Student: The target is a ubiquitin-like domain-containing protein from Eubacteriales: MIIIDVEVPLLDKKYDVQIDENTPVYEVKEEITDMICRKEQCVLVGKIERLLIWDMQSGKRLDEKLTAWESGLVTGSRLMLV

The starting binder is a nanobody: EVQLLESGGGEVQPGGSLRLSCAASGFTFSLVVLSWYRQAPGKQREWVSTITVGDTASYAESVKGRFTISRDNAKNTLYLQMSSLRAEDTAVYYCAKDFSPTSGRRLLQDDAYWGQGTLVTVKP

How does it sit?

Tutor: Every structure and outcome here comes from computational prediction rather than experiment. Numbering runs sequentially along each chain, without an antibody scheme.

The binder's CDR3 pairs its backbone with target Val43 and Val45, while its Phe99 rests against target Leu10, Leu51 and Val82. CDR2 hydrogen-bonds to target Glu7 and Asp12, and framework Trp47 covers target Trp54, Met56 and Met80. Each variant is made from the best design so far, the reference, and compared with it.

Student: Does p.Asp111Asn make this a weaker binder?

Tutor: Yes, it is predicted to be weaker. Asp111 in CDR3 forms a salt bridge with target Arg50. Asparagine has a similar shape without the charge, which may matter, but the variant has no reliable pose to inspect.

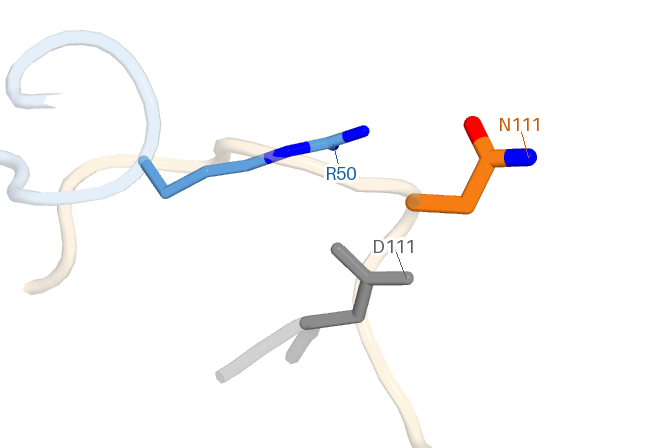
The p.Asp111Asn variant laid onto the reference pose, with the old side chain gray, the new one orange and target Arg50 blue. Only one of the repeated predictions is pictured each time, with dashes for its possible hydrogen bonds; the text counts only contacts that most of the models share.

Student: Is p.Asp111Trp worth synthesizing for tighter binding?

Tutor: No, it is expected to bind worse. A bulky neutral ring cannot replace the salt bridge to target Arg50. Both swaps here remove the charge, a plausible shared cause, though this pose is also uncertain.

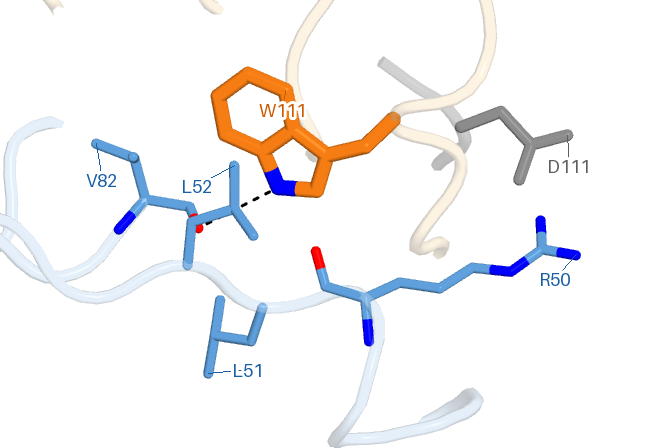
The p.Asp111Trp swap with target Arg50, Leu51, Leu52 and Val82.

Student: How does p.Gly54Lys bind compared with the reference?

Tutor: Far more tightly, by prediction, and it becomes the reference. Gly54 in CDR2 only grazes target Asp12, whereas lysine packs against it, probably helped by their opposite charges. Binder Asp111 loses its salt bridge, so that pairing appears dispensable here.

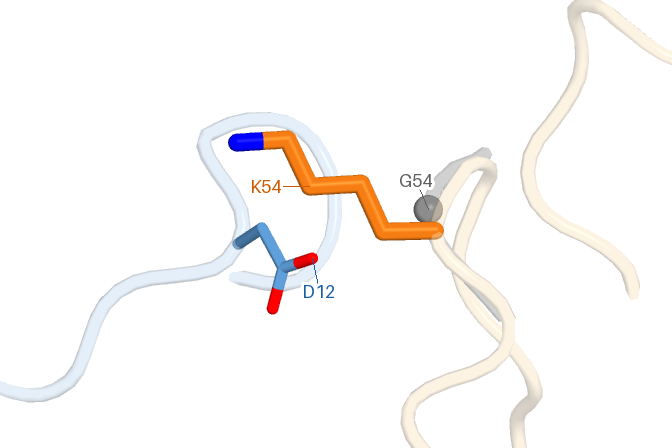
The p.Gly54Lys swap with target Asp12.

Student: Is p.Ser58Lys favourable or unfavourable for binding?

Tutor: Strongly unfavourable in the model. Ser58 in CDR2 hydrogen-bonds to target Glu7. Lysine makes a salt bridge there, but binder Thr52 and Thr56 lose their hydrogen bonds to target Asp12, and Lys54 loses its packing. Fitting the long side chain seems to dislodge the loop.

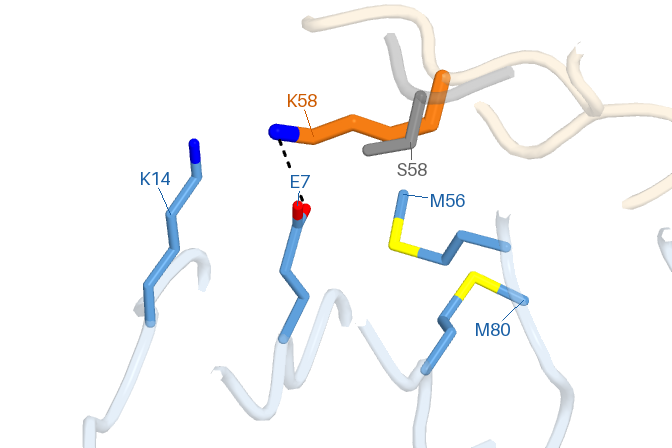
The p.Ser58Lys swap with target Glu7, Lys14, Met56 and Met80.

Student: Does p.Phe99Glu represent an improvement?

Tutor: No, a large predicted regression. The reference's Phe99 lies against target Leu10, Arg50, Leu51 and Val82. The variant cannot be placed with confidence, but a carboxylate probably suits this mostly oily patch poorly, even with an arginine nearby.

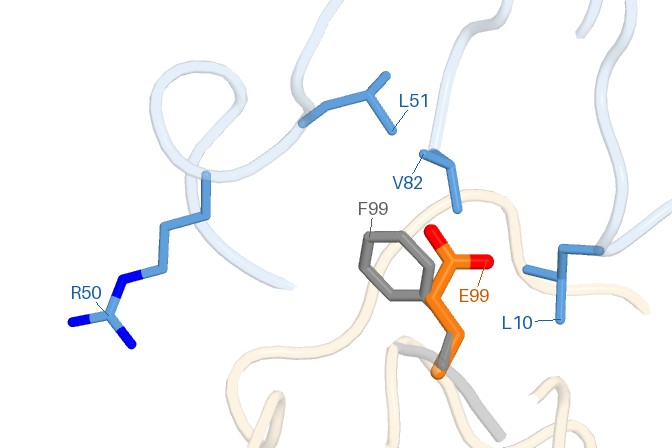
The p.Phe99Glu swap with target Leu10, Arg50, Leu51 and Val82.

Student: Does p.Arg105Val sacrifice binding strength?

Tutor: Yes, a great deal of predicted strength. Arg105 in CDR3 touches target Cys42, hydrogen-bonds to the backbone of target Glu40 and pairs backbones with target Val43. Valine lacks arginine's reach and side-chain donors, though without a dependable pose that explanation is tentative.

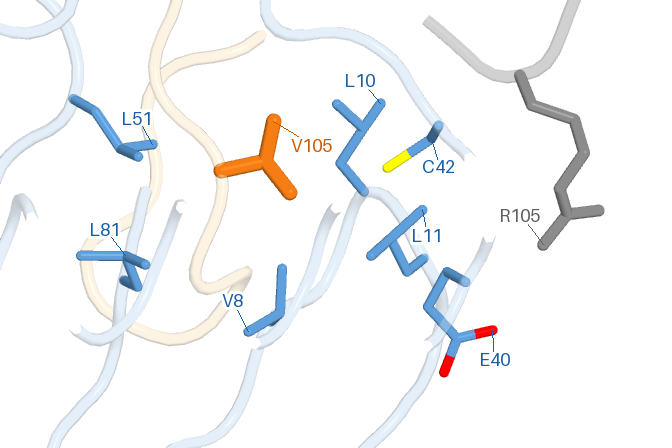
The p.Arg105Val variant laid onto the reference pose, with target residues including Glu40 and Cys42.

Student: Does p.Thr52Ile weaken the binder?

Tutor: Yes, it is modelled as far weaker. Thr52 in CDR2 packs against target Pro9 and Asp12 and hydrogen-bonds to the latter. Isoleucine keeps only the proline contact. Binder Lys54 and Thr56 also lose their hold on Asp12, and binder Arg105 its backbone bond to target Val43, suggesting that the hydroxyl steadies a wider network.

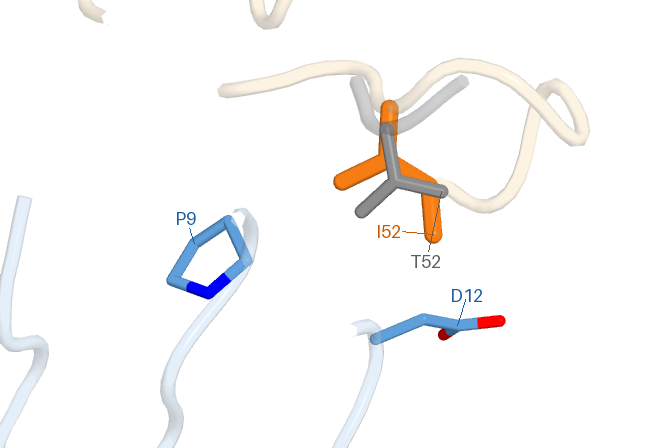
The p.Thr52Ile swap with target Pro9 and Asp12.

Student: Would p.Arg106Gly be worth making for tighter binding?

Tutor: No, its predicted binding is worse. Arg106 in CDR3 leans on target Val45, while glycine merely brushes target Cys42, Val43 and Val45. Neighbouring Arg105 loses its Cys42 packing and Val43 backbone bond, perhaps because glycine loosens the loop.

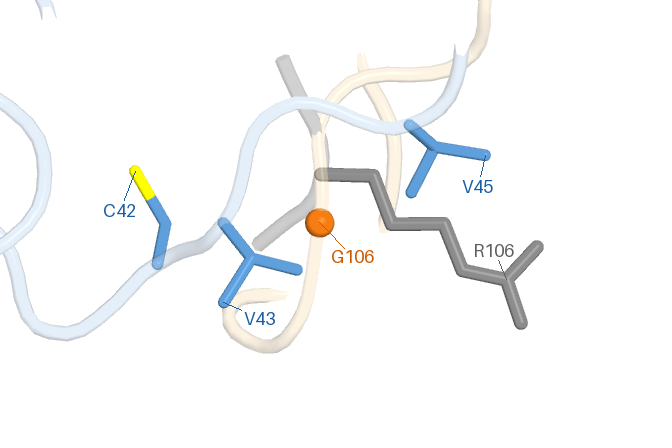
The p.Arg106Gly swap with target Cys42, Val43 and Val45.

Student: Describe how p.Ser58Thr compares with the reference.

Tutor: It is predicted to bind far more weakly. Threonine retains a hydroxyl like the one serine offers target Glu7, but adds a methyl group. The branch may not fit, although no trustworthy pose shows that.

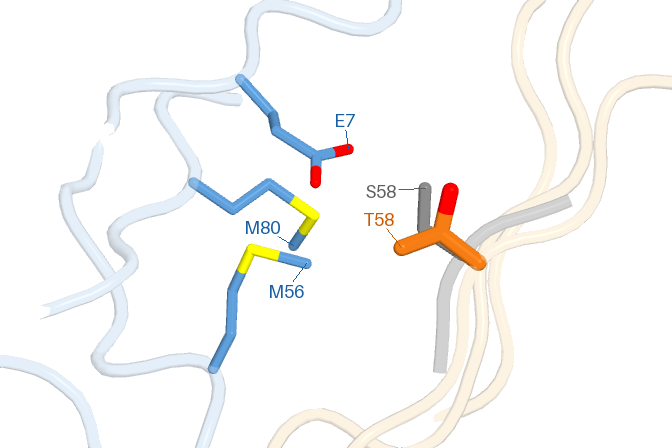
The p.Ser58Thr swap with target Glu7, Met56 and Met80.

Student: Is p.Thr52Tyr favourable or unfavourable?

Tutor: Very unfavourable, as computed. Threonine fits against target Pro9 and Asp12, whereas the variant's placement is unresolved. Tyrosine carries its hydroxyl beyond a large ring, probably too far out to preserve the bond to Asp12.

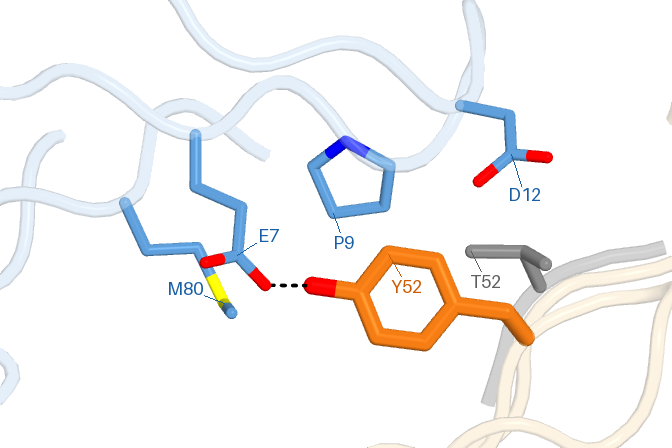
The p.Thr52Tyr swap with target Glu7, Pro9, Asp12 and Met80.

Student: Does p.Ser100Gly improve binding?

Tutor: No, the prediction is a regression. Either residue at this CDR3 position only skims target Leu10, and binder Asp111 even regains its salt bridge to target Arg50. The contacts do not explain the loss; added flexibility might.

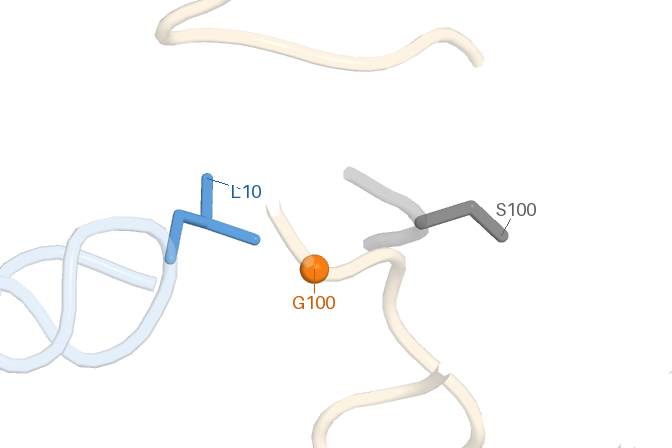
The p.Ser100Gly swap with target Leu10.

Student: Does p.Ser58Ile cost binding strength?

Tutor: Yes, modelled strength falls sharply. Isoleucine trades the hydrogen bond to target Glu7 for packing against Glu7 and Pro9, and binder Arg105 comes off target Cys42. Lysine, threonine and isoleucine are all larger than serine, so limited room may be their common problem.

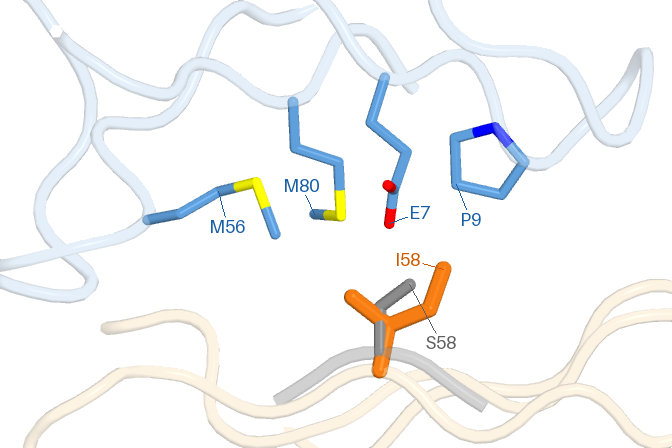
The p.Ser58Ile swap with target Glu7, Pro9, Met56 and Met80.

Student: Does p.Arg106Met make a weaker binder?

Tutor: No, a stronger one by prediction, and it becomes the reference, retaining Lys54. Where arginine rests on target Val45, methionine packs against target Leu11 and Leu44 and pairs its backbone with Val43 and Val45.

The loop appears to slide by one residue: the backbone bonds to target Val43 pass from binder Arg105 and Leu107 to Gly104 and Met106. Arg105 leaves target Cys42, and both it and Leu107 now lie against target Val45. A flexible nonpolar side chain plausibly favours this shift by settling among the target's leucines.

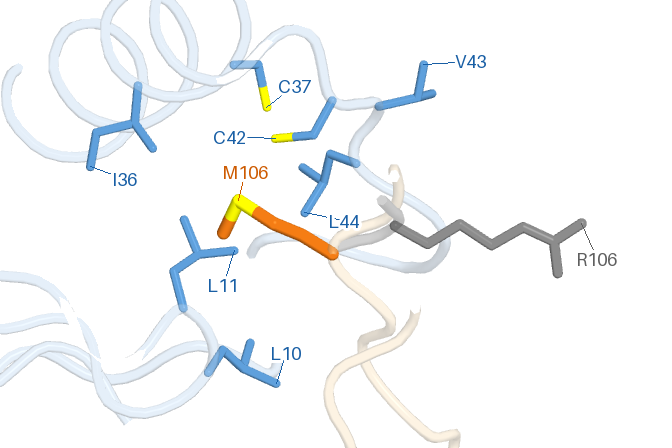
The p.Arg106Met swap with target residues including Leu11, Cys37, Val43 and Leu44.

Student: Is p.Ser100Thr worth synthesizing if I want tighter binding?

Tutor: Yes, likely so on the prediction, and it joins Lys54 and Met106 in the reference. Like serine, threonine hardly reaches target Leu10, and binder Asp98 loses its packing against target Val82, so the contacts leave the gain unexplained. With glycine worse and branched threonine better, restraining the loop may help.

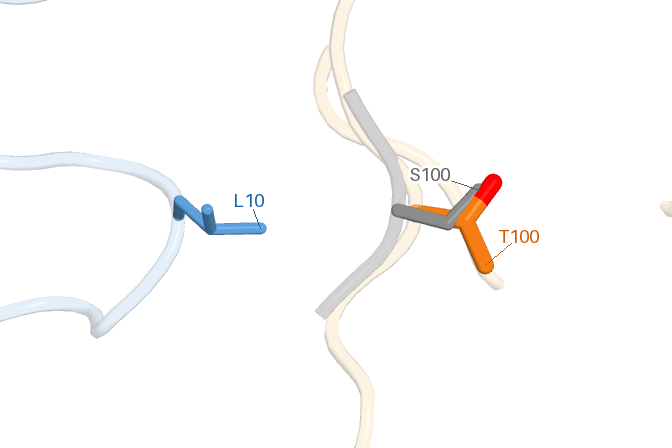
The p.Ser100Thr swap with target Leu10.

Student: How does p.Asp110Glu bind relative to that reference?

Tutor: About equally in the model, so Asp110 stays. Either acid at this CDR3 position hydrogen-bonds to target Arg50 through its own backbone, which may be why side-chain length matters little.

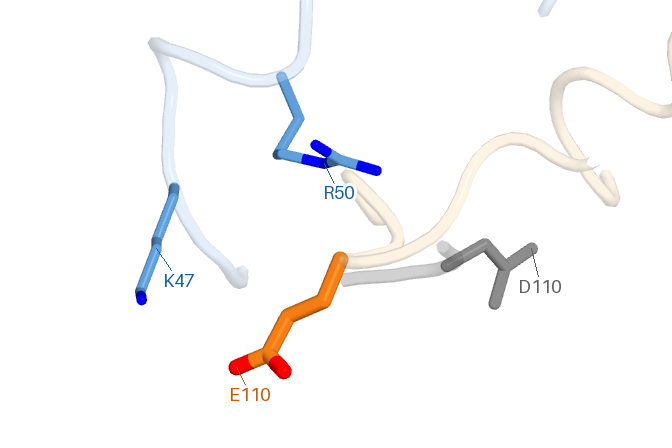
The p.Asp110Glu swap with target Lys47 and Arg50, the reference laid onto the variant's pose.

Student: State whether p.Gln109Gly is favourable or unfavourable.

Tutor: Unfavourable, the prediction says. In the current reference, Gln109 of CDR3 has only glancing contact with target Val45 and Gly46, as glycine does with target Val45 and Arg50. However, binder Met106 loses its packing against target Cys37, so the cost may be indirect, through a slacker loop.

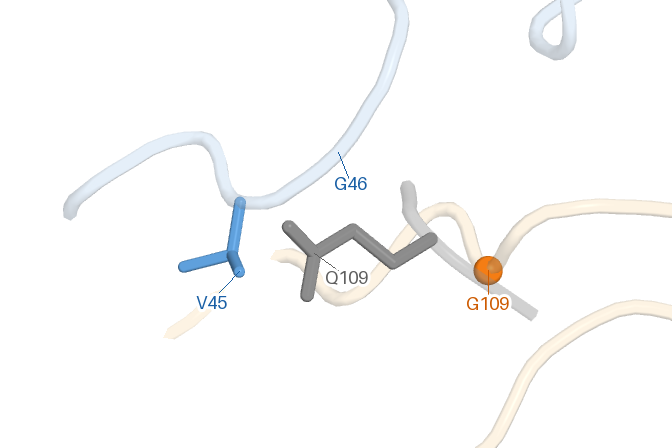
The p.Gln109Gly swap with target Val45 and Gly46.

Student: Is p.Thr56Val an improvement?

Tutor: No, a computed regression. Thr56 in CDR2 hydrogen-bonds to target Asp12, while valine, similar in shape but without a hydroxyl, scarcely meets it. Binder Met106 also loses its packing against target Leu11. The missing hydrogen bond is the simplest likely cause.

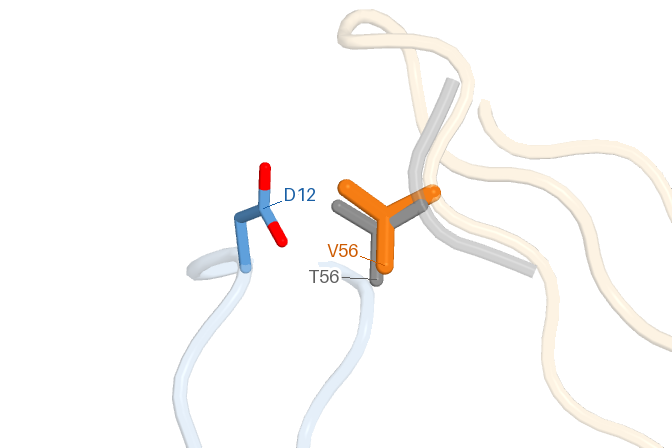
The p.Thr56Val swap with target Asp12.

Student: Which design ranks best overall?

Tutor: The one carrying p.Gly54Lys, p.Ser100Thr and p.Arg106Met, which has a confidently modelled interface and is predicted to bind far better than the start: EVQLLESGGGEVQPGGSLRLSCAASGFTFSLVVLSWYRQAPGKQREWVSTITVKDTASYAESVKGRFTISRDNAKNTLYLQMSSLRAEDTAVYYCAKDFTPTSGRMLLQDDAYWGQGTLVTVKP

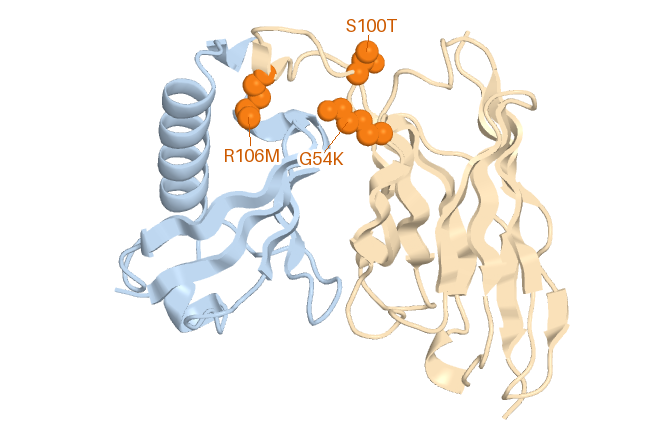
The whole final complex, with the target pale blue, the binder pale orange and its Lys54, Thr100 and Met106 side chains as orange spheres.

Student: What does this target want from a binder?

Tutor: Facing target Glu7 and Asp12, the predictions favour small hydroxyl residues in CDR2, namely Thr52, Thr56 and Ser58, together with Lys54. In CDR3 they favour aromatic Phe99 against target Leu10, Leu51 and Val82, and nonpolar Met106 against target Leu11, Thr33, Cys37 and Leu44. Binder residues 104, 106 and 108 pair backbones with the target strand at Val43 and Val45, and threonine is preferred at binder position 100. Framework Tyr37, Trp47 and Glu61 keep their contacts, though no swap tests them.

In the binder, the predictions argue against enlarging Ser58, replacing Thr52 or Thr56 with nonpolar or aromatic residues, putting an acid at 99 or valine at 105, and placing glycine at 100, 106 or 109. Neutral replacements for Asp111 also fare worse, at least in the starting design. Judge each swap by the whole interface, since one new salt bridge can come at the expense of several existing contacts.